Scientist: The target is a DUF4136 domain-containing protein from Chitinophaga, possibly just one domain of it: MIASSNAFSYIRPDSKGKPYTFNVNFTSKPQSYEISPTEPIDIISVTVLEIDKESGFQEIYNYYIREWNGELLIGVIKKQQFNPIKSEPLDELKDMVLARYEDMVREKRK

The starting binder is a nanobody, numbered sequentially along its chain: QVQLQESGGGLVEAGGSLRLSCLGSGLTISGYSMGWFRQAPGKEREFVASISRNGDLTNYADSVKGRFTISRDNAKNTVYLQMSSLKPEDTAVYYCAGRLSRYQIVWGQGTQVTVSS

What does the site look like?

Colleague: It is mostly strand. The target's stretch from G56 to Y63 mixes aromatic, aliphatic and polar side chains, other strands supply D14, Y20, F22, E50, D52 and K78, and loops add S15, K16 and S55. Every structure and binding outcome here is a prediction from a modeled interface, not a measurement. The starting nanobody has no reliably predicted position on the target.

Scientist: The first candidate has G35L in the binder's CDR1 and S50R in CDR2. What happens?

Colleague: Computed binding goes down. Both edits add bulk, but neither design docks convincingly, so the comparison is uncertain and no contact explains it. The start remains the working design.

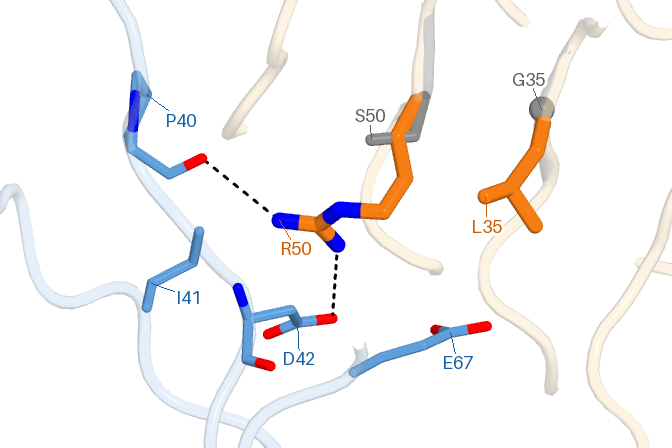
Binder edits S50R and G35L with target P40, I41, D42 and E67, the old binder overlaid on the new pose; old side chains are gray, new ones orange and target residues blue. These views use one predicted model apiece and draw its polar contacts as dashes; only those that persist from model to model count as bonds in the text.

Scientist: What about R53Y in CDR2?

Colleague: Computed binding goes up, and R53Y enters the working design. A neutral ring replaces a flexible positive side chain, and the nanobody now has a defined pose. Y53 itself makes no consistent contact with the target, so the contacts leave the gain unexplained.

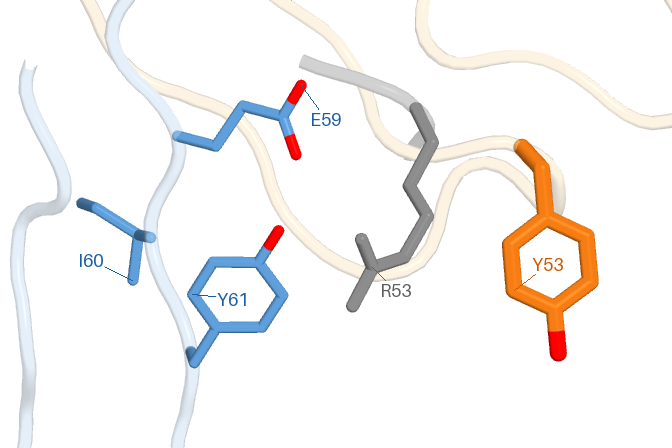
Binder edit R53Y with target E59, I60 and Y61.

Scientist: And N59S in CDR2 with A97W in CDR3?

Colleague: Computed binding goes down sharply, and the pose becomes unreliable. In the working design, binder N59 hydrogen-bonds to target Q58 and rests against I60, while binder A97 meets target F57. Serine may be too short, or tryptophan too bulky, but the pair can't be separated.

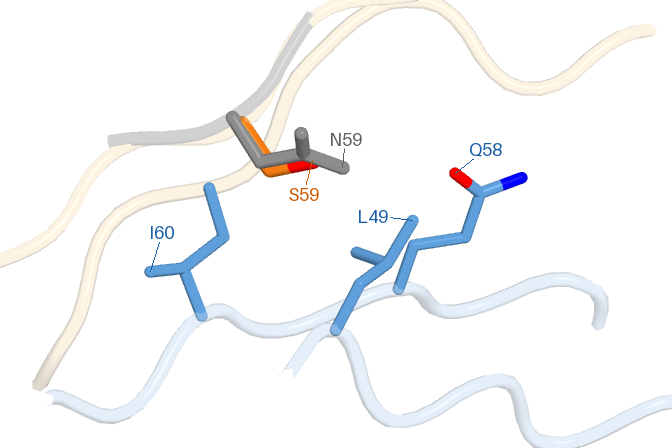
Binder edit N59S with target L49, Q58 and I60, overlaid on the earlier pose.

Scientist: Suppose CDR3 takes A97E and I105L.

Colleague: Again computed binding goes far down, with no dependable pose. Binder A97 and I105 both lie against target F57, and I105 also reaches target S55. A charge beside that greasy ring could be costly, though leucine's different branching may also matter.

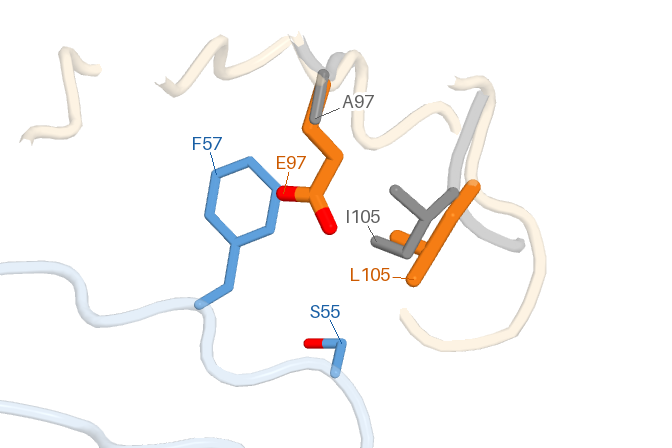
Binder edits I105L and A97E with target S55 and F57, overlaid on the earlier pose.

Scientist: How does N59R in CDR2 fare with R99S in CDR3?

Colleague: Computed binding goes down steeply, and the docking turns uncertain. Binder R99 forms salt bridges with target E50, D52 and E59 and leans on F57. Serine has neither the reach nor the charge for that acidic cluster. It is a plausible cause, but N59R also replaces the binder's partner for target Q58.

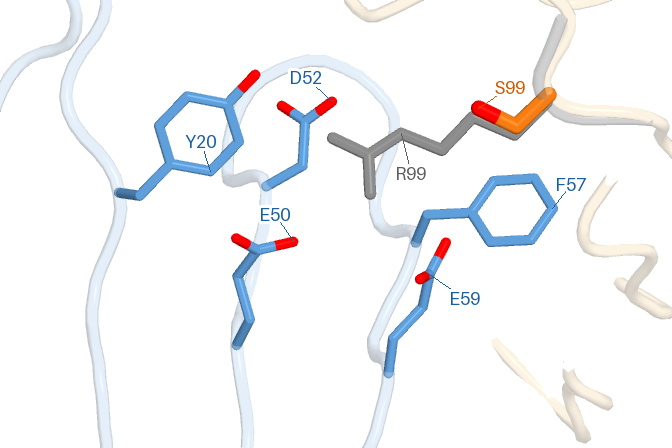
Binder edit R99S with target Y20, E50, D52, F57 and E59, overlaid on the earlier pose.

Scientist: Next is S52N in CDR2 with Y103G in CDR3.

Colleague: Computed binding goes up, so both join the working design. Binder position 52 goes from no regular contact to grazing target E59. Binder Y103 gives up a hydrogen bond to target D14 and packing against K16 and K18, and the glycine only brushes K18 and Y20. Binder A97 leaves target F57, while the backbone of binder R102 gains a hydrogen bond to target Y20. Glycine may let the loop settle differently, although neither edit can take sole credit.

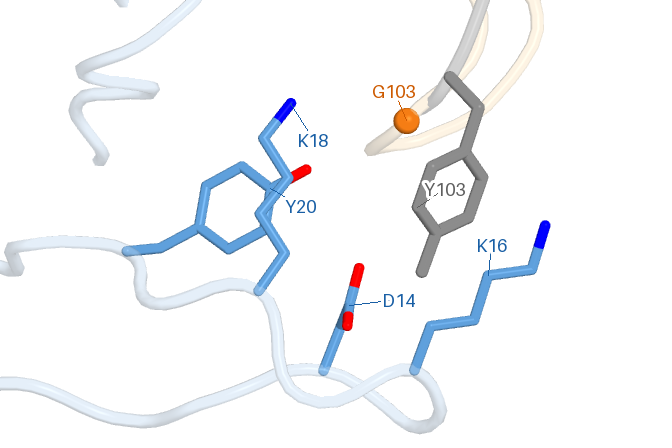
Binder edit Y103G with target D14, K16, K18 and Y20.

Scientist: What does R99L do alone?

Colleague: It sends computed binding down by a wide margin. Leucine keeps the contact with target F57 but cannot form the salt bridges to E50 and E59, and binder R102 loses its bond to target Y20. With only one edit involved, this suggests that a hydrophobic contact can't replace the arginine's charge.

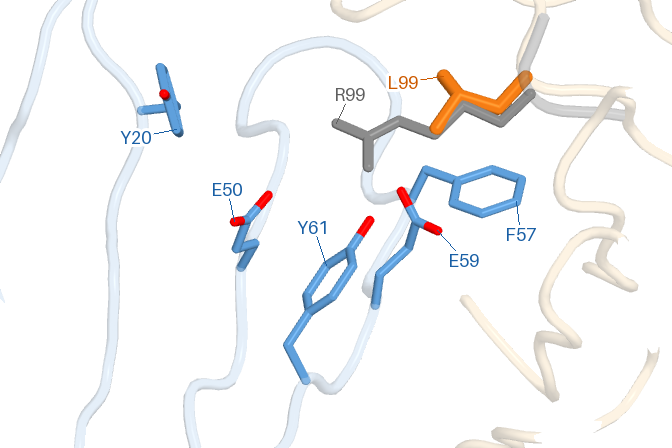
Binder edit R99L with target Y20, E50, F57, E59 and Y61.

Scientist: And R99A together with L57I in CDR2?

Colleague: Computed binding goes down heavily here too, and the pose shifts. Alanine still meets target F57 but loses both salt bridges, much as leucine does. At binder position 57, isoleucine keeps the contact with target I60 and drops the one with Y61, which may add to the cost.

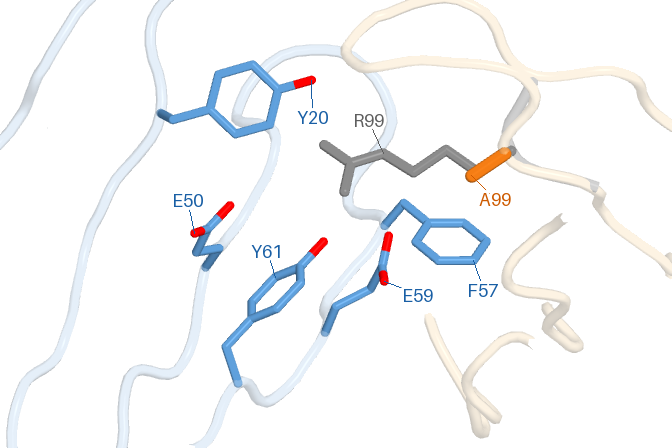
Binder edit R99A with target Y20, E50, F57, E59 and Y61.

Scientist: Now take L57D and N59L, both in CDR2.

Colleague: Computed binding goes up, and the working design takes both. Binder L57 lies against target I60 and Y61, whereas aspartate stays by I60 and hydrogen-bonds to the side chain and backbone of N62. Binder position 59, by now touching only target I60, spreads across Q58, E59 and I60 as leucine. Binder S33 also gains a hydrogen bond to target Y61, and binder N52 one to the I60 backbone. The pair seems to fit CDR2 better along this strand, even though binder R99 loses its bridge to target E50 and binder R102 its bond to target Y20.

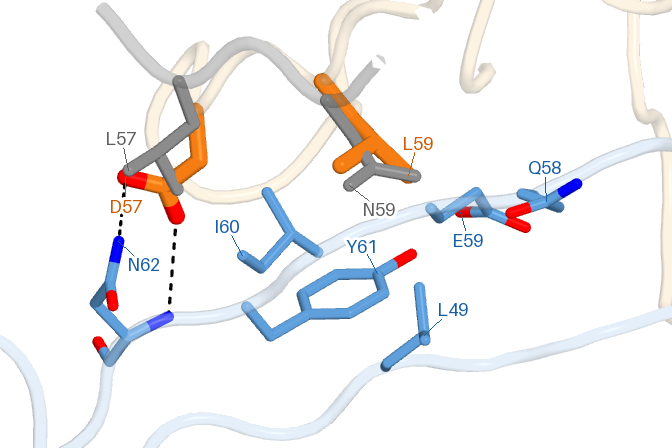
Binder edits L57D and N59L with target L49, Q58, E59, I60, Y61 and N62.

Scientist: What comes of S50N in CDR2 plus R102Y in CDR3?

Colleague: The pair takes computed binding a long way down. Binder R102 lies across target D14, Y20 and F22, bonds through its backbone to S15 and forms a salt bridge with E50. Tyrosine holds none of these. Binder S50 touches target F57 and hydrogen-bonds to the Q58 backbone, while asparagine merely rests against Q58. Either loss could matter.

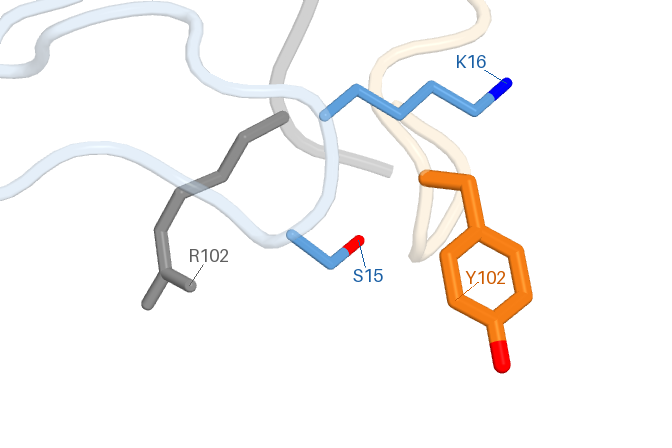
Binder edit R102Y with target S15 and K16, the old binder overlaid on the new pose.

Scientist: And S50G by itself?

Colleague: Computed binding goes down markedly. Glycine loses both the contact with target F57 and the bond to the Q58 backbone, and binder N54 and R99 lose contacts with target Y61. Serine's small hydroxyl side chain appears to help seat the nanobody against the strand.

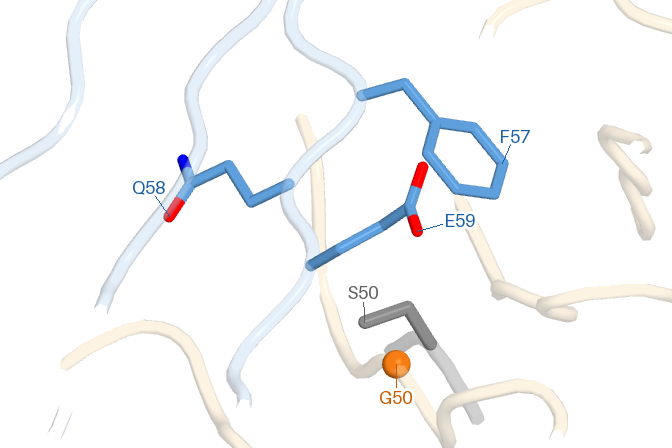
Binder edit S50G with target F57, Q58 and E59.

Scientist: How about S33P in CDR1 with Q104T in CDR3?

Colleague: Computed binding holds about level, and the working design stays as it is. Proline sits against target F57 and E59 but lacks serine's hydrogen bonds to E59 and Y61. Threonine hydrogen-bonds to target S15, which glutamine only skims. Elsewhere, binder D56 gains a salt bridge to target K78, while binder Y53 and N54 leave target Y61. The gains and losses may cancel.

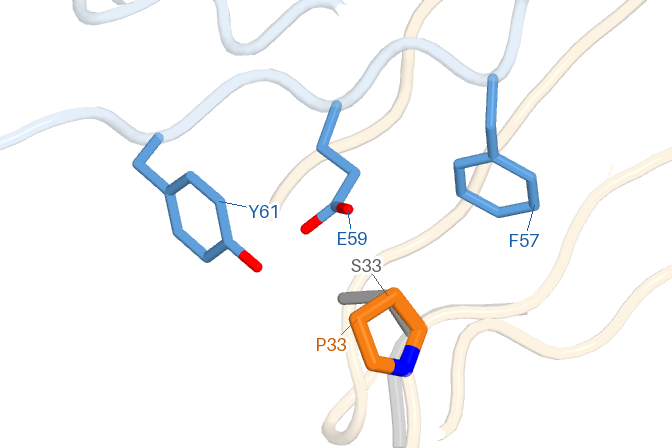
Binder edit S33P with target F57, E59 and Y61.

Scientist: Then S101R and Q104K, both in CDR3?

Colleague: Computed binding goes down substantially. The original residues lightly touch target S15, and neither replacement finds a lasting partner. Binder R102 loses target D14 and ends up near target R12, a like charge. Extra positive charge may unsettle the loop when it has no acid to pair with.

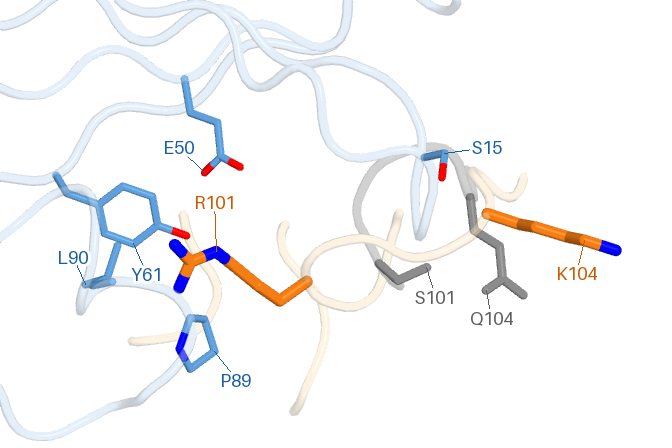
Binder edits S101R and Q104K with target S15, E50, Y61, P89 and L90.

Scientist: What about N54Q in CDR2 and I105F in CDR3?

Colleague: With these, computed binding goes up, and both pass into the working design. Glutamine keeps asparagine's contact with target Y61 and its backbone bond to K78, and its extra length reaches Y63 for packing and a hydrogen bond. Binder I105 touches only target F57 at this stage, whereas phenylalanine covers D52, S55 and F57. Binder R99 regains target E50 while losing a bond to Y61, and the binder's G103 backbone bonds to target D52. Both edits widen the interface, so either or both may be responsible.

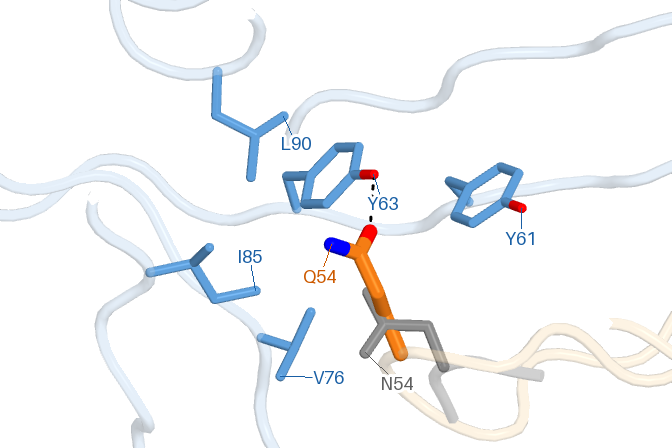
Binder edit N54Q with target Y61, Y63, V76, I85 and L90.

Scientist: What follows from T58W in CDR2 with F105L?

Colleague: Computed binding goes well down. Leucine retains target S55 and F57 but falls short of D52. Tryptophan, like threonine, hardly touches target I60, so its bulk adds little contact. Binder S33 and N52 also lose their hydrogen bonds to the target strand, and either edit could be behind that.

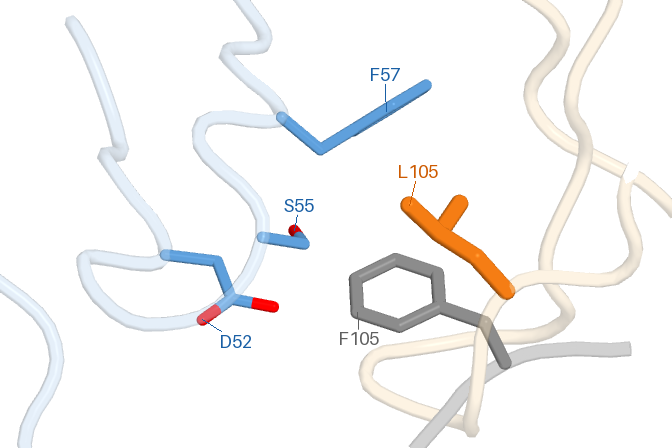
Binder edit F105L with target D52, S55 and F57.

Scientist: And T58I with F105Q?

Colleague: Computed binding goes down by a large step. Isoleucine remains marginal at target I60. Glutamine hydrogen-bonds to target D52 and S55 but gives up F57, as do binder S33 and S50. Polar bonds may be a poor exchange for ring packing, although both candidates that remove F105 also change T58.

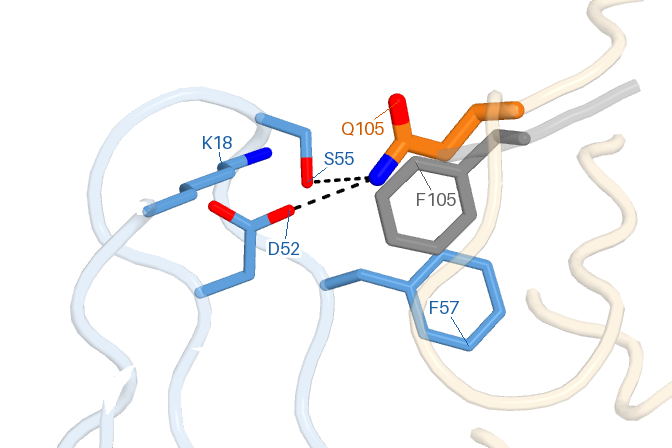
Binder edit F105Q with target K18, D52, S55 and F57.

Scientist: Which design is best overall?

Colleague: The one carrying S52N, R53Y, N54Q, L57D, N59L, Y103G and I105F. Its computed binding is far above the start's, and its interface is predicted with confidence: QVQLQESGGGLVEAGGSLRLSCLGSGLTISGYSMGWFRQAPGKEREFVASINYQGDDTLYADSVKGRFTISRDNAKNTVYLQMSSLKPEDTAVYYCAGRLSRGQFVWGQGTQVTVSS

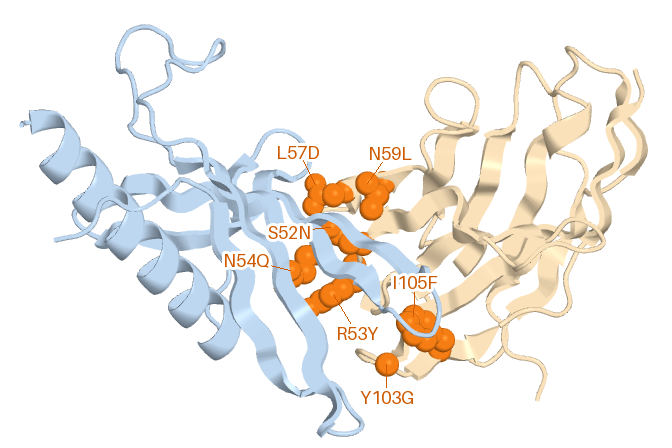
The whole final complex, with the target pale blue, the binder pale orange and side chains that differ from the start as orange spheres.

Scientist: So what does this target want from a binder?

Colleague: The predictions favor surrounding target F57 with a small A97, an aromatic F105 and framework F37 on the binder, plus a serine at binder position 50 that also bonds to the target's Q58 backbone. They favor arginine at binder position 99, facing target E50 and E59. Single edits support S50 and R99 most directly, while the case for the others rests on paired edits or contacts.

Along the target's strand from Q58 to Y63, they favor the binder's leucine at 59 and tyrosine at 53 for packing, with N52, Q54 and D57 supplying hydrogen bonds. In CDR3, they favor R102 lying across target D14, Y20 and F22, with a flexible glycine after it.

They argue against removing the charge at binder position 99 or the serine at 50. More tentatively, they disfavor bulk or charge at 97, added positive charge at 101 and 104, and losing the ring at 105 while enlarging position 58.